The target is a phage protein from Myxococcaceae.

Target sequence: MSLKDRLSKSKHKLIEQVTIDGERINLCRPTNPERLAVLDAAREAGEIGEDNKPLTNEGGLRLIARVVAAVAYDPETGERVFNPTDSADIETVYRAPWLEDVSKPAIAALHPNLEEVRGNS

Starting minibinder sequence: MKLKLYGVSERAKELLRELLELAVEEYGDDVDLYAFRLRNGNLMIFVFVGKNEIKEQWGMSPEEVERKIEELKRRR

Predicted structure:
């Protein structure tokens, strides 16, 4: 299998696998179109403003739930666990008691992380 | 630079303002800090540079924020 073939088969880069209530979940980086769709949905829902930054506390927490939905994949099927543009799925994640346990790694999966530049030097 | 804090105590607000000042020293004036109080009392903290670049993200209690500030001051 050529390098082109191997790279073309990779849909989402695995950033981290976490365990939530005994269930293994893959946190994967979404494609750029998927990330833009998440931001559009968040803006339409009133969670973020035109600058893509949170408008209210509830909006910020709902955005975190939407980010989790955008990056959480079933390691067995390779399919997304929640639909990040479906309000019912966002409500489920937002109300989940485990949301805070996954929030930090989920946000890291969504965006490239440059946080270690200072610490590595 | 902007400081946007949601659901945080006055004590946490003072700590996060100090953390923003350190972030400005590190990354320049085009820095925003956003923080939200989670149900477990920890703060989800983001430091943005420019429009959409997250430079730092932390899930920390107020006490951990205080220790982070002390750590950053020592590294200068």
């Amino acid at each position: 299998m050529s390098l082109k073939d191997r790279l073309s088969k990779s849909k989402h880069k695995l950033i981290e696998q976490v365990t939530i209530d005994g269930e293994r979940i893959n946190l994967c980086r979404p494609t750029n179109p998927e990330r833009l769709a998440v931001l559009d949905a968040a803006r339409e829902a009133g969670e973020i403003g035109e600058d893509n930054k949170p408008l209210t506390n509830e909006g910020g927490l709902r955005l975190i739930a939407r980010v989790v939905a955008a990056v959480a994949y079933d390691p067995e099927t390779g399919e997304r666990v929640f639909n990040p543009t479906d309000s019912a799925d966002i409500e489920t994640v937002y109300r989940a008691p485990w949301l805070e346990d996954v929030s930090k790694p989920a946000i890291a999966a969504l965006h490239p992380n440059l946080e270690e530049v200072r610490g590595n030097s | 630079m902007k400081l946007k804090l949601y659901g945080v105590s006055e004590r946490a607000k003072e700590l996060l303002r100090e953390l923003l000042e350190l972030a400005v020293e590190e990354y320049g004036d085009d820095v925003d800090l956003y923080a939200f109080r989670l149900r477990n009392g920890n703060l989800m903290i983001f430091v943005f540079v420019g429009k959409n670049e997250i430079k730092e993200q932390w899930g920390m209690s107020p006490e951990e924020v205080e220790r982070k500030i002390e750590e950053l001051k020592r590294r200068r």

All structures and binding effects described here are computed, not measured.

## Variant 1

Carrying Y6->F, the binder is predicted to bind much like the starting design, which remains the baseline, the best design so far. The edit removes a hydroxyl from an aromatic ring in strand 1. The starting design cannot be placed reliably on the target, whereas F6 rests against target T56 and N57, though without evident benefit.

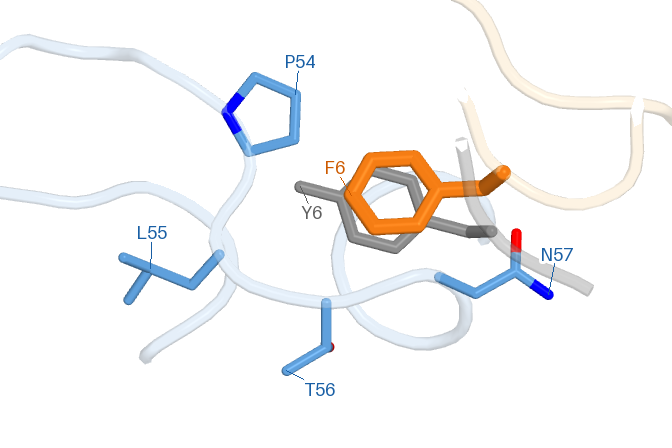
Y6->F beside target P54, L55, T56 and N57, with the old side chain gray, the new one orange and target residues blue. Throughout, dashed lines are the polar contacts of just the one model drawn; the text counts only contacts that most of the models share.

## Variant 2

The Y6->H + M44->Q + N52->H variant is predicted to be a worse binder than the baseline. Strands 1 and 3 become more polar, and a loop gains an imidazole. Neither design has a dependable binding geometry, so contacts cannot explain the decline.

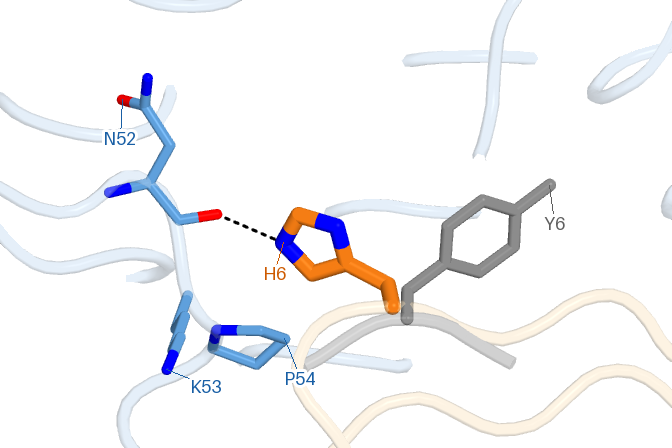
Y6->H near target N52, K53 and P54, with the old binder laid onto the new pose.

## Variant 3

Next comes Y6->F + Y34->M + K55->H, and the resulting binder is modelled as about as tight as the baseline. The edits touch strands 1, 2 and 4. This time the placement stays uncertain even with F6, and none is kept.

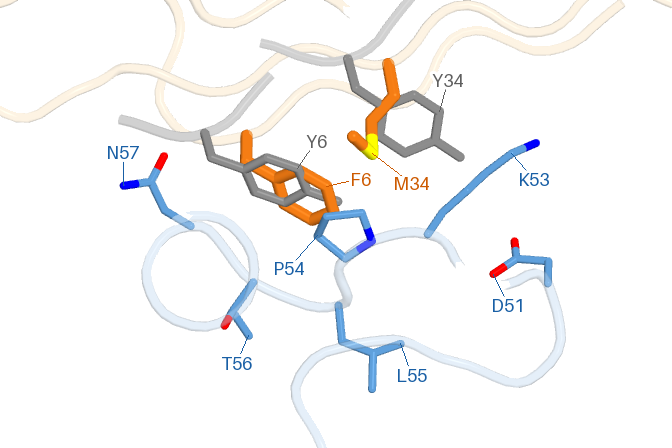
Y6->F + Y34->M near target D51 and K53 through N57.

## Variant 4

Applied to this binder, K2->R + E53->D is predicted to be detrimental to binding. Both edits preserve charge while reshaping a side chain, one in strand 1 and one in a loop. Without a reliable complex, the cause is unknown.

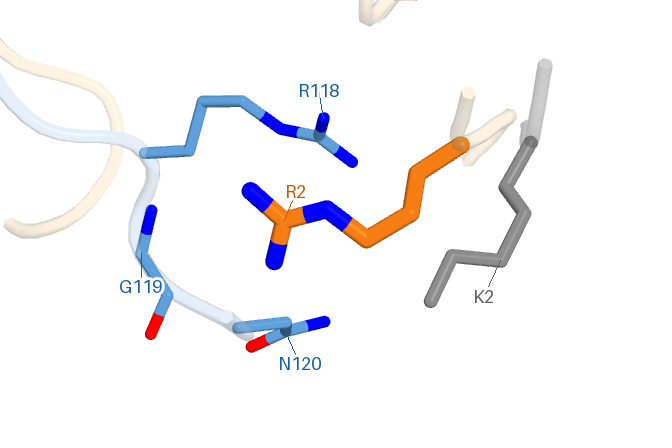
K2->R near target R118, G119 and N120, with the old binder laid onto the new pose.

## Variant 5

With R37->H, the computed association with the target deteriorates. A long, positive side chain in strand 2 becomes a compact, mostly neutral ring, but neither can be assigned target partners.

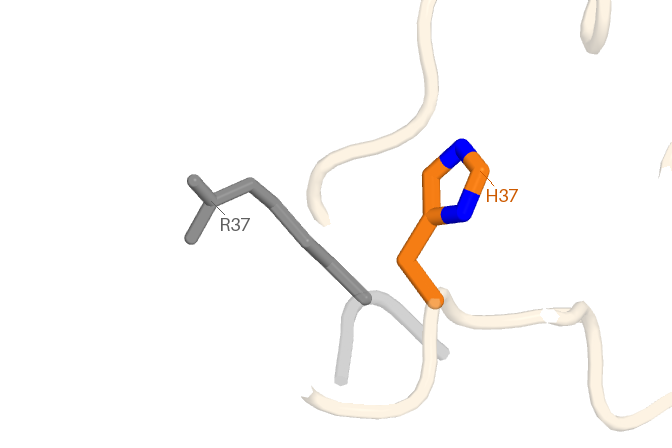
R37->H, with no target residue close enough to draw.

## Variant 6

In the G59->D variant, predicted recognition of the target roughly equals that of the baseline. Strand 4 gains a negative charge, the binding mode remains unresolved, and the edit is set aside.

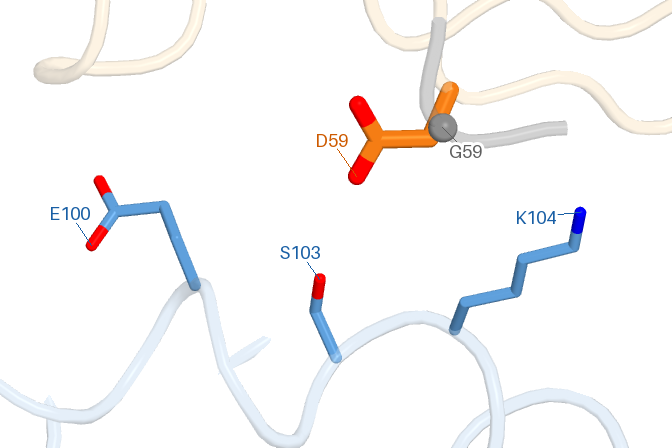
G59->D near target E100, S103 and K104.

## Variant 7

Carrying R37->M + N52->D, the binder is expected to bind worse than the baseline. These strand 2 and loop edits both make it more negative, but no trustworthy contacts link charge to the result.

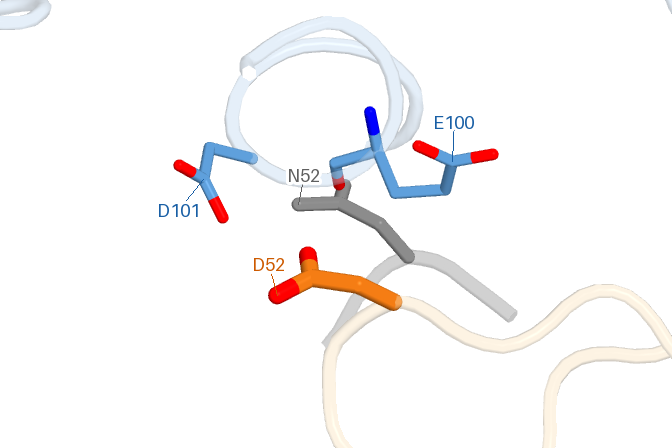
N52->D near target E100 and D101, with the old binder laid onto the new pose.

## Variant 8

The Y6->F + F46->W + K51->N variant is predicted to be a far better binder and becomes the baseline. A defined interface replaces the uncertain placement. F6 lies along target loop residues P54, L55 and T56 and reaches helical N57. W46, in strand 3, nestles against target P54, L63, I64 and I107, while loop residue N51 makes no lasting contact.

Tryptophan is larger than phenylalanine and plausibly covers this hydrophobic patch more fully. Y6->F was not enough alone, but no variant separates the other edits, so the credit belongs to the combination.

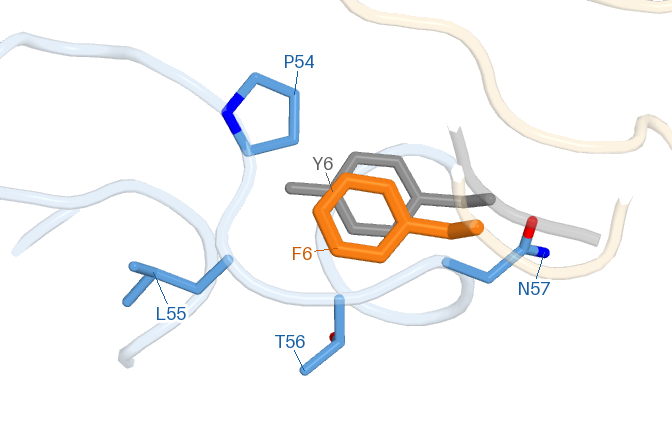
Y6->F beside target P54, L55, T56 and N57.

## Variant 9

Next is R37->H + G59->D, and the resulting binder is modelled as tighter than the baseline, which it replaces. Binder position 37 keeps its hydrogen bond to target N57, made through the backbone. G59 only grazed target K104, whereas D59 sits against it, possibly helped by their opposite charges.

On the starting design, R37->H was unfavorable and G59->D neutral. An edit's value may therefore depend on an established interface, although the two contributions are not separated here.

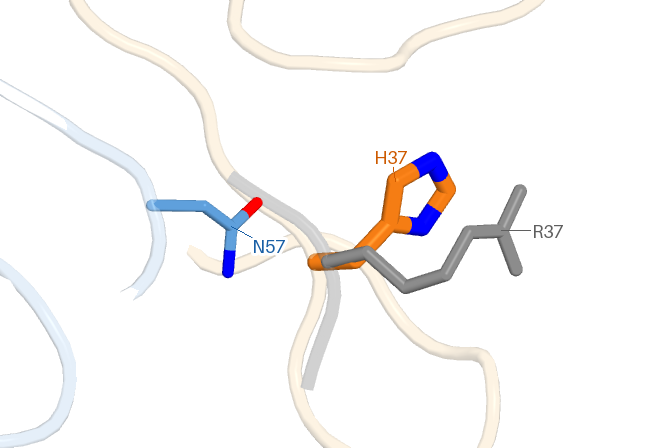
R37->H beside target N57.

## Variant 10

Applied to this baseline, H37->F + L72->M is predicted to be strongly detrimental to binding. F37 retains the backbone hydrogen bond to target N57, and position 72, in helix 2, has no persistent target contact before or after. Elsewhere, binder E53 trades its hydrogen bond to target N113 for a salt bridge with target R35 and contact with H111. This suggests a shifted interface but does not clearly explain so large a loss.

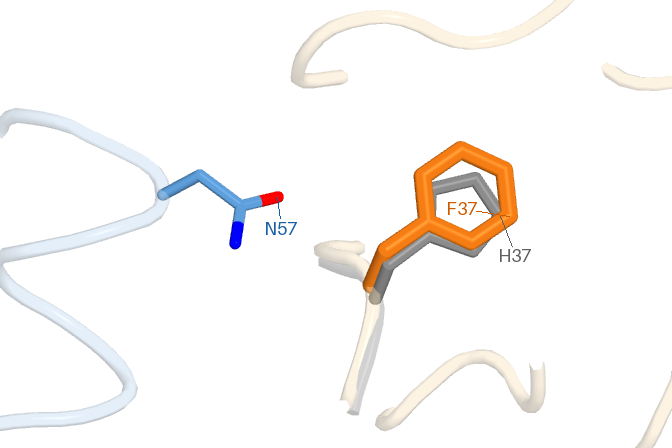
H37->F beside target N57.

## Variant 11

With Y34->R + Q57->R, the computed association deteriorates sharply, and the binder loses its defined placement. In the baseline, Y34 in strand 2 leans on target K53 and P54. Q57 in strand 4 hydrogen-bonds to the backbone of target K104 and touches K104, I107 and L114. Each edit puts a positive charge near a target lysine, so repulsion is a reasonable inference at either site.

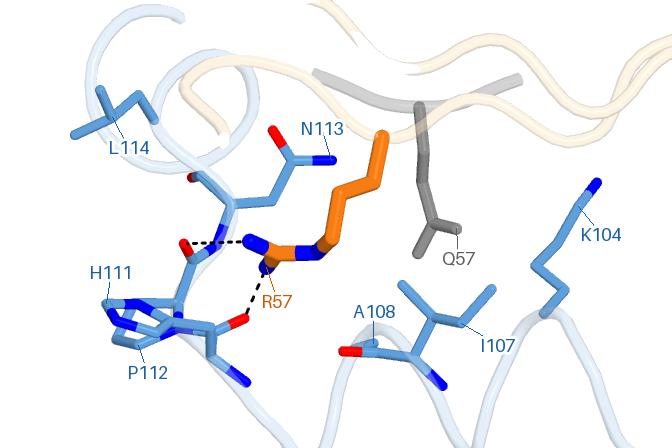
Q57->R near target K104, I107, A108 and H111 through L114.

## Variant 12

In the N40->F variant, predicted recognition is far poorer than in the baseline, with no dependable pose. Loop residue N40 only brushes target E100, so lost contact explains little. A bulky nonpolar ring may fit badly beside that carboxylate, or the loop may need a backbone conformation that asparagine adopts more easily.

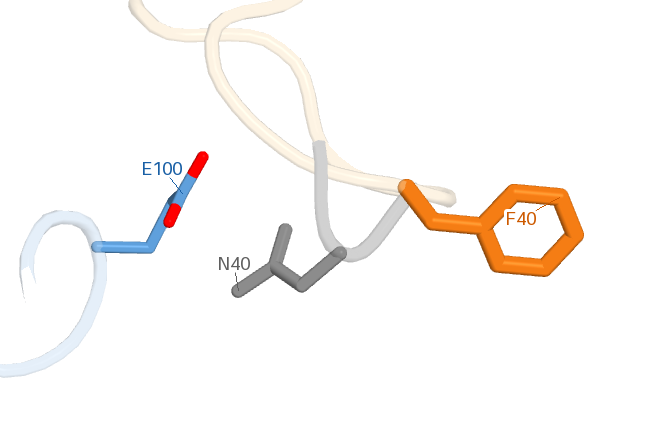
N40->F near target E100, with the variant laid onto the earlier design's pose.

## Variant 13

Carrying K68->P, the binder is predicted to bind better than the baseline, and the edit is carried forward. Neither side chain at this helix 2 position steadily touches the target. Elsewhere, binder G50 gains a backbone hydrogen bond to target K53, binder N51 meets target D51, and binder F36 loses contact with target L61. Proline tends to disrupt helices and may act indirectly by adjusting the fold, but the mechanism is uncertain.

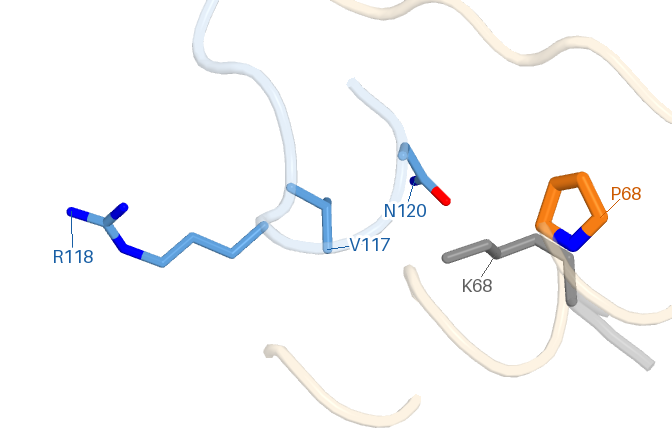
K68->P with target V117, R118 and N120.

## Variant 14

The F6->K + F48->L variant is predicted to be a far worse binder than the baseline and has no reliable placement. F6 lay against target L55, T56 and N57, and F48 in strand 3 against target K53 and P54. Flexible, charged lysine and smaller leucine probably cover this target loop less well than two flat rings.

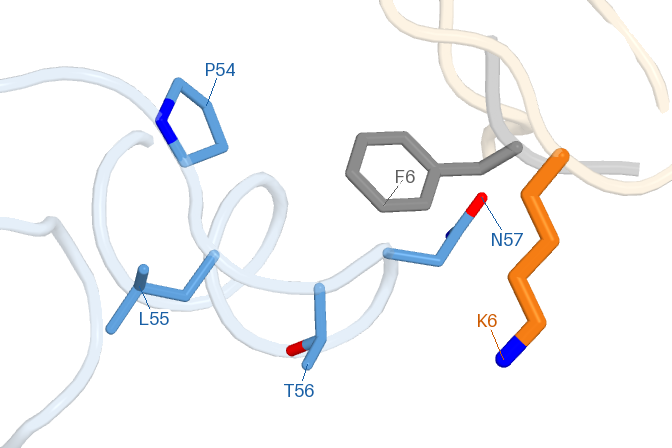
F6->K near target P54 through N57, with the variant laid onto the earlier design's pose.

## Variant 15

Next comes Y34->W + F36->Y + D59->T, and the resulting binder is modelled as much looser than the baseline, its position unresolved. Y34 contacted target K53 and P54, F36 in strand 2 fitted against target N57, G60 and I64, and D59 met target K104. Crowding by tryptophan, burial of the new tyrosine hydroxyl or loss of the negative charge could each contribute.

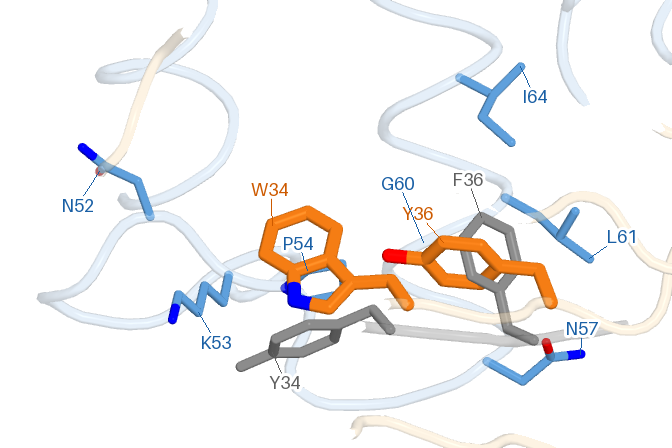
Y34->W + F36->Y near target K53, P54, N57, G60 and I64.

## Variant 16

Applied to this binder, F6->N + L38->D is predicted to be highly detrimental to binding, leaving no well-defined complex. Asparagine removes the ring that covered target L55, T56 and N57. L38 in strand 2 rested against target E100, which an aspartate may repel. The two effects cannot be separated.

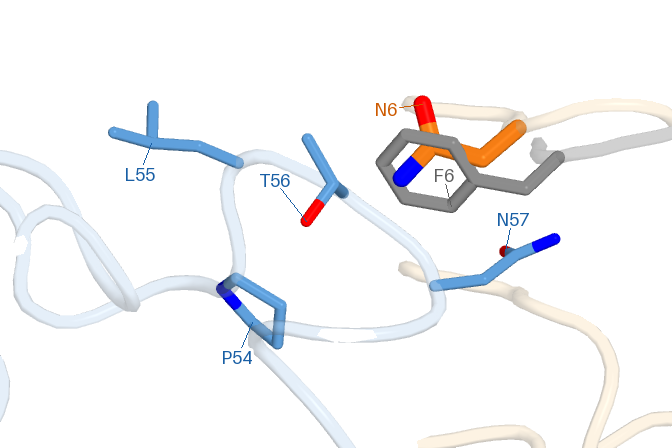
F6->N near target P54, L55, T56 and N57.

## Variant 17

With Y34->P + L38->N + K55->N, the computed association deteriorates greatly and the pose becomes uncertain. The edits replace the ring against target K53 and P54, the leucine against target E100, and a strand 4 lysine that only skimmed target N113 and L114. Proline lacks a backbone amide hydrogen, so it may also disturb the pairing of strand 2.

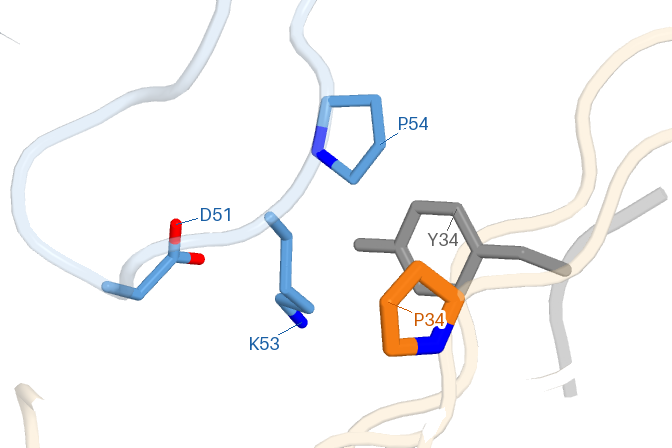
Y34->P near target D51, K53 and P54.

## Variant 18

In the Y34->E + E53->N + Q57->L variant, predicted recognition is far poorer than in the baseline, with no reliable geometry. Glutamate might complement target K53 but offers no ring for P54. Asparagine may fall short of target N113, the hydrogen-bond partner of binder E53. Leucine cannot reproduce the bond from Q57 to the backbone of target K104. Any of these could matter.

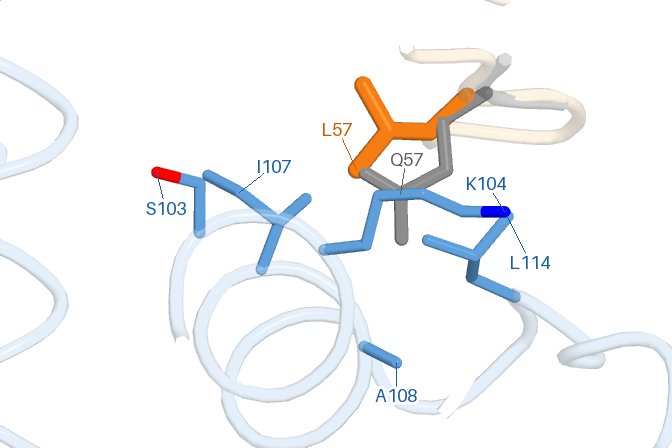
Q57->L near target K104, I107 and L114, with the variant laid onto the earlier design's pose.

## What the predictions favor

The best design is variant 13, which carries Y6->F + R37->H + F46->W + K51->N + G59->D + K68->P and is predicted to bind far better than the start, with a confidently modelled interface.

Final sequence: MKLKLFGVSERAKELLRELLELAVEEYGDDVDLYAFHLRNGNLMIWVFVGNNEIKEQWDMSPEEVERPIEELKRRR

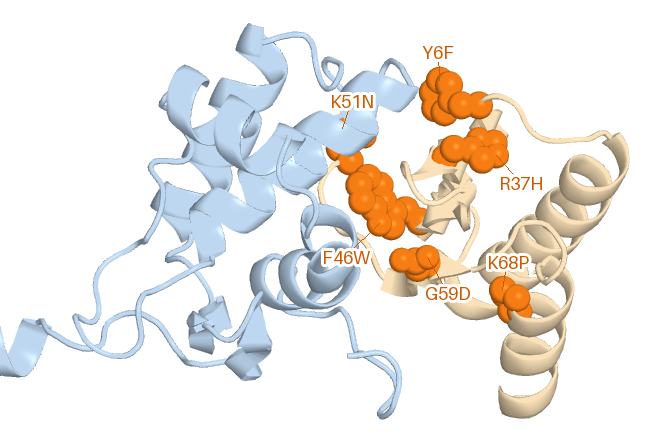
The final complex, with the target pale blue, the binder pale orange and side chains that differ from the start as orange spheres.

The predictions favor an aromatic face on the binder's strands. F6, Y34 and F48 cover target K53 through N57, while F36 and W46 meet the helical patch around target I64.

Polar contacts surround this face. Binder Q57 hydrogen-bonds to the backbone of target K104, with binder D59 against that same lysine. Binder E53 bonds to target N113, and the H37 backbone to target N57. Binder K2, D32 and R39 form salt bridges with target D51, K53 and E100 respectively, although none is varied in this pose.

The predictions disfavor phenylalanine at binder position 40. From combined edits, and so less certainly, they also argue against removing or enlarging the final design's interface rings, placing arginine near target K53 or K104, and putting aspartate beside target E100.